# A nanobody against a bacterial DUF1428 domain-containing protein

The starting design was a 121-residue nanobody lying across helices, a loop and a strand of its target, a bacterial DUF1428 domain-containing protein.

Target sequence: MAKYVDGFVLVVPNDKTEEYKKMAELGRDTWMKHGALEYYETRGDDLVPQDMGGVSARSFTEMAGATAEDNVWFSFIFFQSKEHRDAVNAKVMEEMNQQMAEQEGMPMPFDMKKMAYGGFQVEVDG

Starting nanobody: DVQLVESGGGLVQAGGSLRLSCAASGFTDIILMMYWGRQAPGKGREWVSGIMIFNGTKAYASSVKGRFTISRDNAKNTLYLQMNNLKPEDTALYYCARLAVDEDNRLPTYWGQGTQVTVSS

Structure prediction before any mutation:
Amino acid sequence: MAKYVDGFVLVVPNDKTEEYKKMAELGRDTWMKHGALEYYETRGDDLVPQDMGGVSARSFTEMAGATAEDNVWFSFIFFQSKEHRDAVNAKVMEEMNQQMAEQEGMPMPFDMKKMAYGGFQVEVDG
Amino acid sequence: DVQLVESGGGLVQAGGSLRLSCAASGFTDIILMMYWGRQAPGKGREWVSGIMIFNGTKAYASSVKGRFTISRDNAKNTLYLQMNNLKPEDTALYYCARLAVDEDNRLPTYWGQGTQVTVSS
């Protein structure tokens, strides 16, 4: 069913968790309105890697540049295909531009400079 | 200093074409999106087309879809708008804008001064 995924890694200060969740709910509503198949915002819980035979795996905390005062969110949006994802994202972009033209910029509840974003082709599903 | 400089406007007959350029300089911030807007005399600003920088997603207002094409040259830090089959209602001041992250983790929009496009019937 879903063959394409947009993924996000975000660093959210611990004291901004509820503010970020409210923003994420608006994002969910916007993407789902324009045809995304599923939308998930997940907060880091068990991010300490286990020792794997004397070699420690890299952690999401380390990869994202997170500190003790913040947490990593791993978020993703499902689409039927890359073409579907591009079409949905175009409509989302148009809506967001209309909203931004009506409001002054507000500080984001996460560190925009540490955000990672990309598209992923589903190669194996179950 | 952050600057956006548009060029390529002019007078053209209906059905004609123009290519607008927007040269960006002085940006050290992370750029999320660039877009073209336009403002006809006595009217509000209208969003025309945008491109999300990190994934290349492009979007167009319904009034220009199929006629206008947005593109970007990363090496030249320049945004383009190819405008084909121009109509008198496309007459407007065309400006580019840039959504970027500032030092206070806000998303201010930076605007150019615009380039005039006039389409005669």
């Amino acid at each position: 069913m879903a063959k394409y995924v947009d993924g996000f890694v975000l660093v959210v200060p611990n004291d901004k968790t509820e503010e970020y969740k409210k923003m994420a709910e608006l994002g969910r509503d916007t993407w789902m309105k324009h045809g995304a198949l599923e939308y998930y915002e997940t907060r880091g819980d068990d991010l300490v890697p286990q020792d794997m035979g004397g070699v420690s795996a890299r952690s999401f905390t380390e990869m994202a540049g997170a500190t003790a005062e913040d947490n990593v969110w791993f978020s993703f949006i499902f689409f039927q295909s890359k073409e579907h994802r591009d079409a949905v994202n175009a409509k989302v972009m148009e809506e967001m531009n209309q909203q931004m033209a009506e409001q002054e910029g507000m500080p984001m509840p996460f560190d925009m400079k540490k955000m990672a974003y990309g598209g992923f082709q589903v190669e194996v599903d179950g | 200093d952050v600057q956006l400089v548009e060029s390529g406007g002019g007078l053209v007959q209906a059905g004609g074409s123009l290519r607008l350029s927007c040269a960006a300089s002085g940006f050290t911030d992370i750029i999320l999106m660039m877009y073209w807007g336009r403002q006809a005399p006595g009217k509000g600003r209208e969003w025309v087309s945008g491109i999300m920088i990190f994934n290349g997603t492009k979007a167009y207002a319904s009034s220009v879809k199929g006629r206008f094409t947005i593109s970007r040259d990363n090496a030249k830090n320049t945004l383009y708008l190819q405008m084909n089959n121009l109509k008198p209602e496309d007459t407007a001041l065309y400006y580019c804008a840039r959504l970027a992250v500032d030092e206070d983790n806000r998303l201010p929009t930076y605007w150019g001064q615009g380039t005039q496009v006039t389409v005669s019937s």

With each chain numbered sequentially, not by an antibody scheme, CDR1 rested on target residues M93, N97, M112 and K113, and framework W47 on the target's E94 and N97. CDR2 covered target N89, A90, M93 and Y117, while CDR3 followed the stretch from M100 to M112.

All structures and outcomes here were computed, not measured. Each design made one swap in the current lead, initially the starting nanobody.

## 1. N105→L

N105 in CDR3 hydrogen-bonded to the target backbone at M108, F110 and M112. Swapping it for leucine lowered predicted affinity. No reliable pose emerged, but leucine's side chain cannot form hydrogen bonds, which probably mattered here.

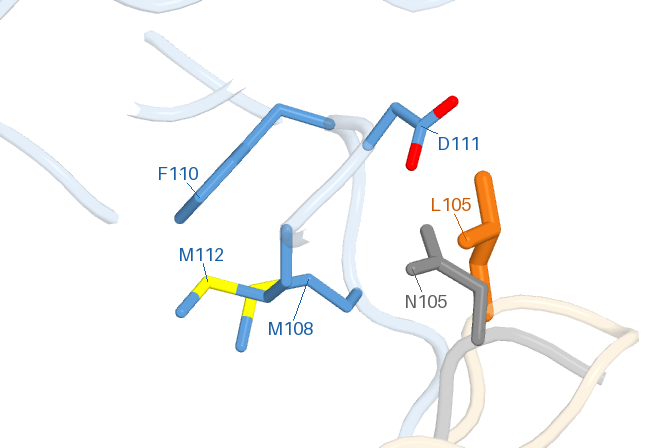
N105→L, with the old side chain gray, the new one orange, and target M108, F110, D111 and M112 blue. Each close-up shows one of several predicted models, with close polar atoms joined by dashes; a bond that most other predictions lack is treated as absent in the text.

## 2. L32→I

L32 in CDR1 lay against target M112. Given isoleucine, the design was expected to equal the current lead, and the swap was not kept. I32 met the same methionine, suggesting that either branching pattern served.

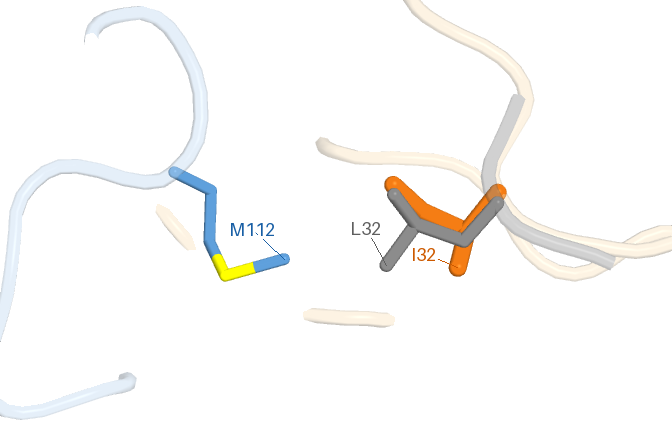
L32→I beside target M112.

## 3. F54→L

F54 in CDR2 leaned on Y117 in the target's strand. The computed outcome for leucine was a wash, leaving the lead unchanged. L54 still touched Y117, so an aromatic ring seemed dispensable.

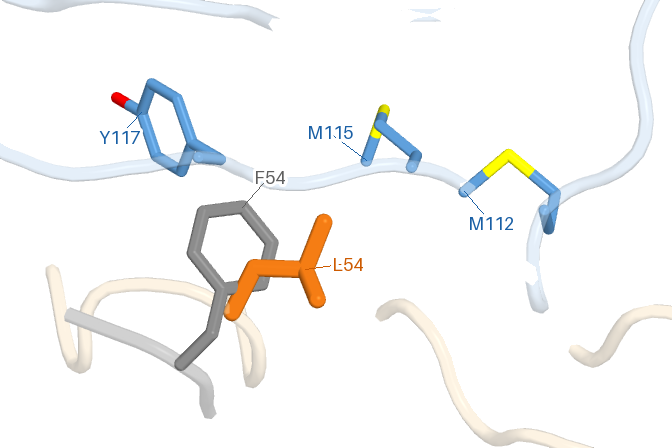
F54→L with target M112, M115 and Y117.

## 4. N55→R

N55 in CDR2 rested against target Y117 and hydrogen-bonded to it. With arginine there, predicted affinity decreased. The complex could not be modelled with confidence, though a long, charged side chain may have been unable to reproduce the short amide's bond.

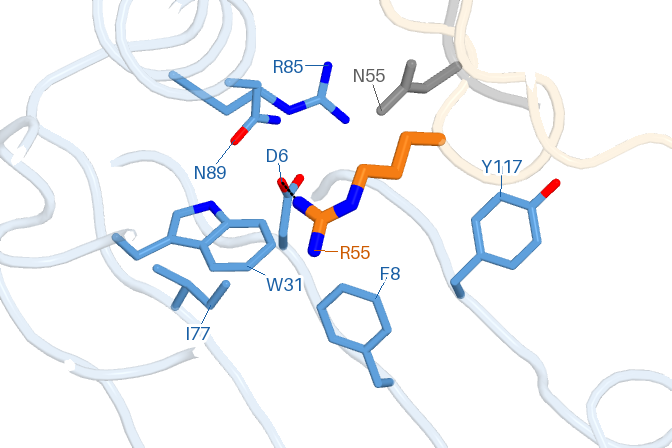
N55→R among target residues including R85, N89 and Y117.

## 5. I51→M

I51 in CDR2 only grazed target M93. Methionine left predicted affinity about the same and was not adopted. M51 remained equally peripheral. Elsewhere, binder L107 gained a backbone hydrogen bond with target M106 while binder M33 lost contact with target M93, changes that may have cancelled out.

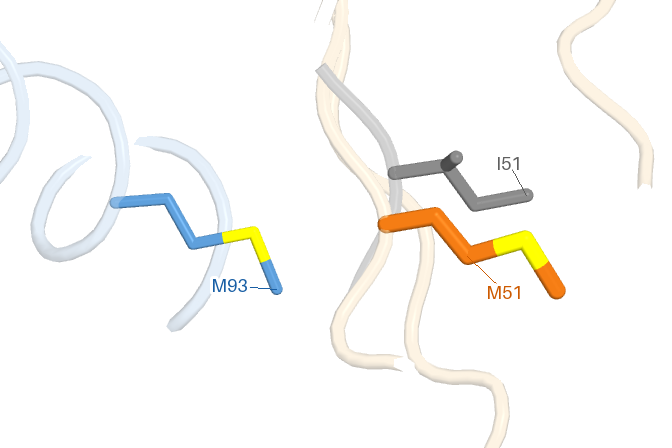
I51→M near target M93.

## 6. D102→Y

D102 in CDR3 scarcely reached target K113. Given tyrosine, the design was expected to fall far short of the current lead. Its pose was uncertain, and so faint an original contact did not explain the loss. Aspartate may have supported the loop's shape or complemented the lysine's charge.

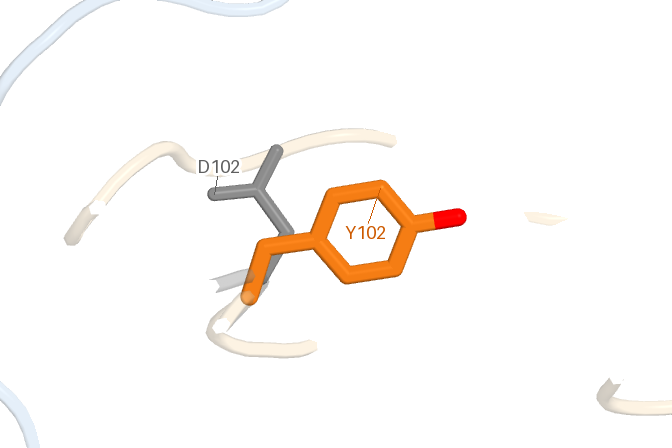
D102→Y, with no target residue close enough to be drawn.

## 7. L107→I

L107 in CDR3 sat against target M108. The modelled result for isoleucine was neither gain nor loss, so leucine stayed. I107 preserved the contact, apparently offering the methionine an equivalent nonpolar surface.

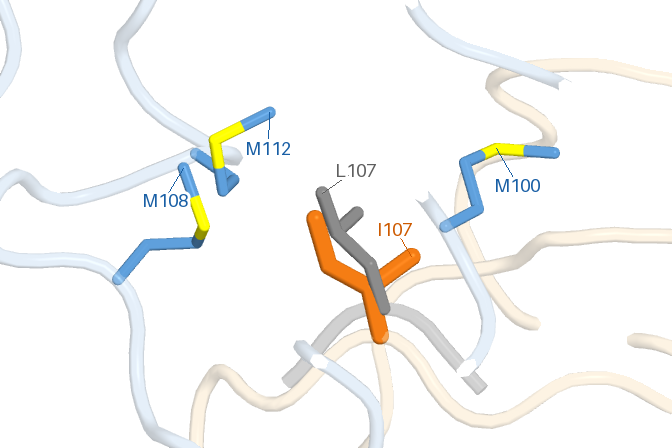
L107→I with target M100, M108 and M112.

## 8. G50→A

G50 in CDR2 brushed target M93. With alanine, predicted affinity was maintained, and the lead stood. A50 lightly touched target M93 and N97, suggesting room for a methyl group. Binder K65 gained a salt bridge with target E94, and binder V101 reached target K113, without evident benefit.

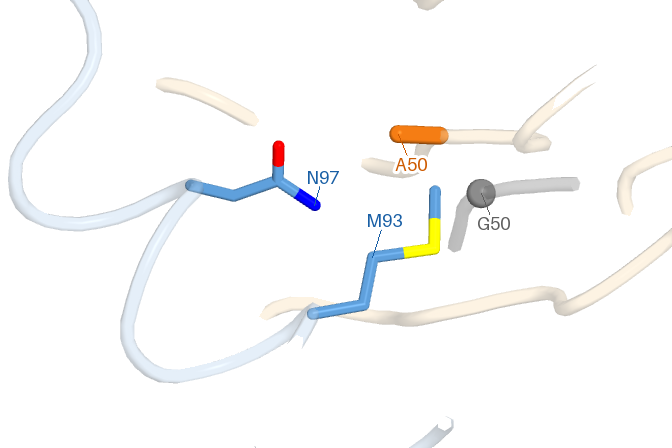
G50→A near target M93 and N97.

## 9. T57→I

T57 in CDR2 lay on the target's helical residues N89 and A90. Isoleucine raised predicted affinity, and this design became the current lead. I57 kept those contacts and extended to target R85, D86 and M93, while binder F54 picked up target M115. The larger, nonpolar side chain probably covered the helix more fully while retaining threonine's β-branching.

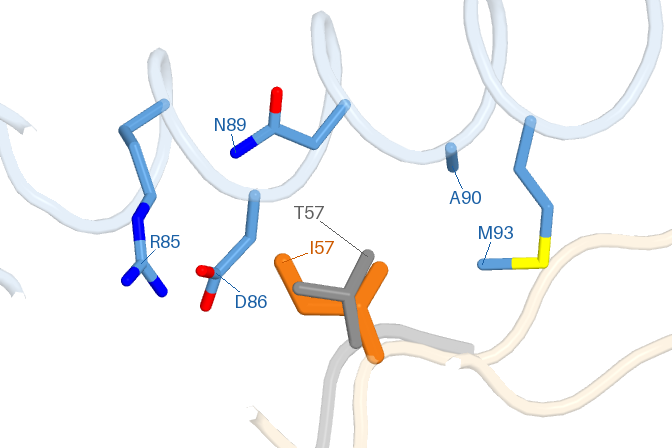
T57→I with target R85, D86, N89, A90 and M93.

## 10. N55→F

Binder N55 still held its hydrogen bond to target Y117. With phenylalanine in its place, the design was expected to bind less well than the current lead. F55 touched target D6, F8, R85, Y117 and G118 but made no hydrogen bond, and binder M33 lost contact with target N97. Broader packing apparently could not replace the polar interaction.

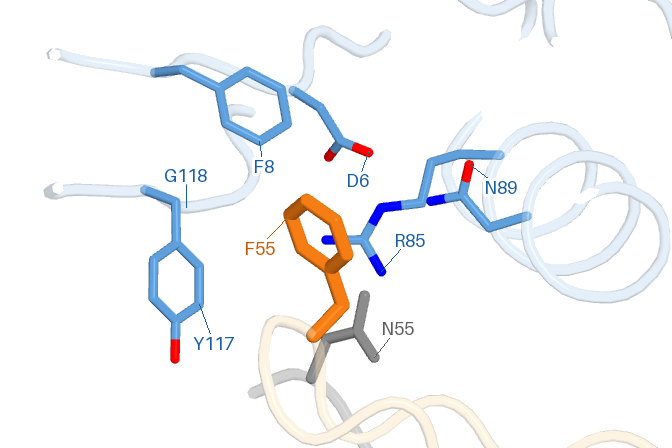
N55→F with target D6, F8, R85, N89, Y117 and G118.

## 11. F54→I

Binder F54 now contacted both M115 and Y117 of the target. The predicted outcome for isoleucine was a large gain, and the swap joined I57 in the lead. I54 retained only Y117, and binder N105 lost its bond to the target's M112 backbone, so the contacts did not explain the improvement. Since leucine had been neutral, β-branching may have suited this loop, although leucine was tried before I57 was present.

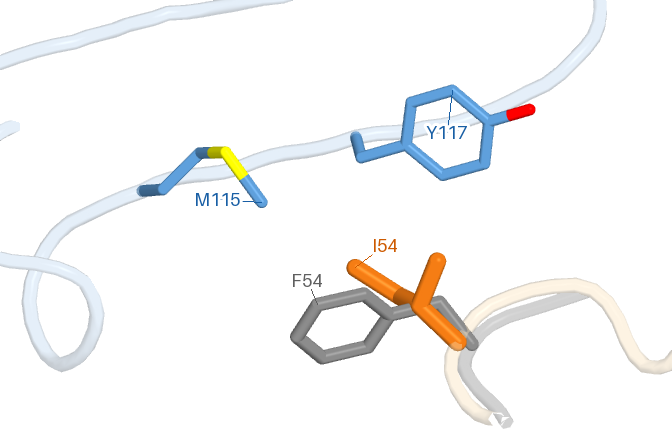
F54→I beside target M115 and Y117.

## 12. Y35→R

Y35 in CDR1 pressed against N97 in a target helix. The arginine variant's computed affinity decreased. R35 traded that packing for a hydrogen bond to N97. Binder N105 regained its bond to target M112, while binder L107 lost contact with target M100. A flexible, charged side chain was perhaps costlier to bury than the ring.

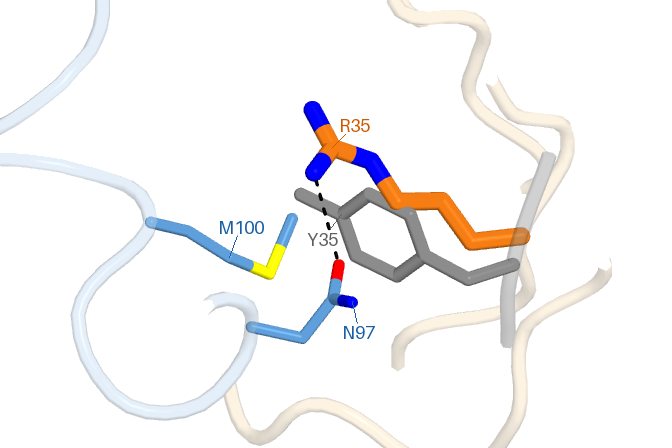
Y35→R with target N97 and M100.

## 13. N55→M

Methionine next replaced binder N55, the hydrogen-bond partner of target Y117. The swap sharply lowered predicted affinity. M55 touched Y117 without bonding to it, and binder I57 lost target R85 and D86, although binder N105 recovered its bond to target M112. The amide may have helped seat the neighbouring part of CDR2.

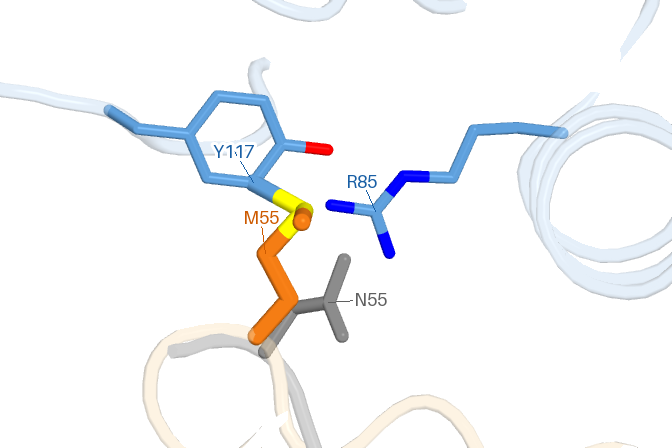
N55→M with target R85 and Y117.

## 14. K58→L

K58 in CDR2 made only glancing contact with target A90 and M93. Given leucine, the design was expected to fall short of the current lead. L58 skimmed the same residues, leaving the loss unexplained by contacts.

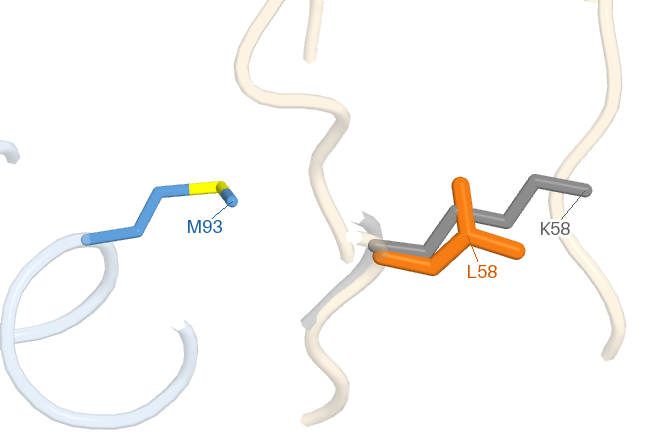
K58→L near target M93.

## 15. M52→N

M52 in CDR2 nestled against target M93. The modelled outcome for asparagine was a large loss. N52 hardly reached M93, and the return of binder N105's bond to target M112 did not compensate. The shorter, polar side chain probably left a hydrophobic patch poorly covered. Binder L107 also parted from target M100.

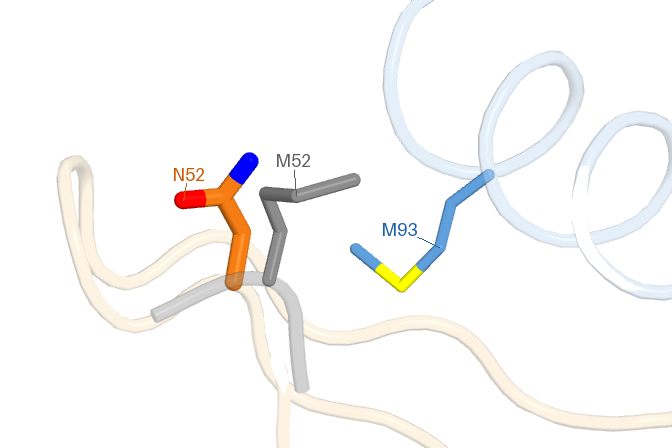
M52→N beside target M93.

## 16. N55→V

Binder N55, packed and hydrogen-bonded against target Y117, was swapped for valine. Predicted affinity fell steeply. V55 kept the packing without the bond, binder I57 lost target D86, and binder N105 regained its bond to target M112. Valine is close to asparagine in size, so the missing amide seemed a likelier common cause than bulk at this position.

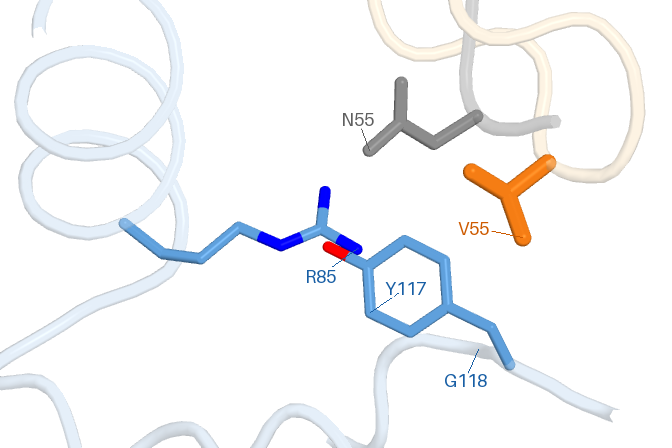
N55→V with target R85, Y117 and G118.

## 17. P108→I

P108 in CDR3 lay just within reach of target E104. Isoleucine raised predicted affinity and was carried forward. I108 was still marginal to E104, but binder V101 gained contact with target M108, while binder I57 lost target M93. Releasing proline's backbone constraint may have let CDR3 settle more favorably.

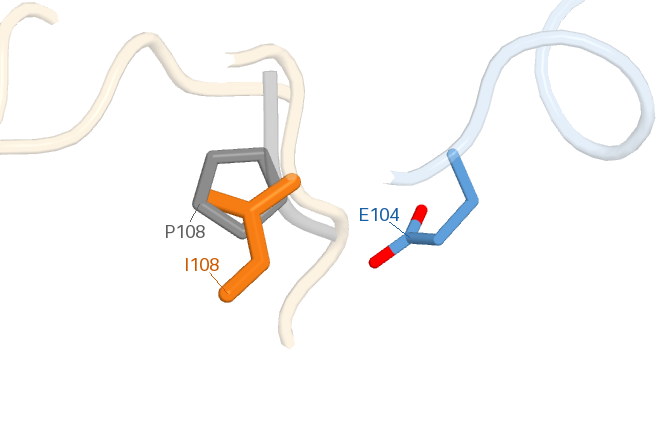
P108→I near target E104.

## The final design and what the target wants

The best design combined T57→I, F54→I and P108→I. It was predicted to bind far better than the start, with a confidently modelled interface.

Final nanobody: DVQLVESGGGLVQAGGSLRLSCAASGFTDIILMMYWGRQAPGKGREWVSGIMIINGIKAYASSVKGRFTISRDNAKNTLYLQMNNLKPEDTALYYCARLAVDEDNRLITYWGQGTQVTVSS

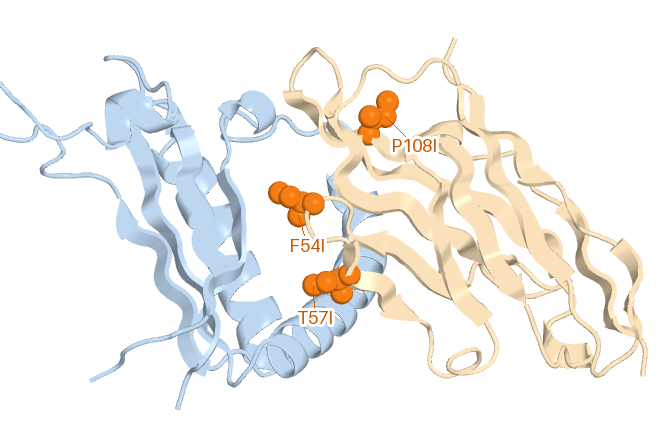
The final complex, with the target pale blue, the binder pale orange and the side chains that differ from the start as orange spheres.

Along the target's helical face, the predictions favor hydrophobic and aromatic cover: binder I57 over target R85, D86, N89 and A90, binder M52 on target M93, and binder Y35 on target N97. At target Y117, they favor isoleucine at binder position 54 beside a hydrogen-bonding asparagine at 55.

For the target's loop, they favor binder N105 bonding to the backbone of M108 and F110, with aliphatic side chains nearby: leucine or isoleucine at binder position 107, and isoleucine over proline at 108.

They disfavor replacing the binder's N55 or N105, shortening M52 to a polar residue, or putting arginine at 35. Even the binder's D102 and K58, which hardly touched the target, fared better than their replacements, so sparse contact did not make a position free to change.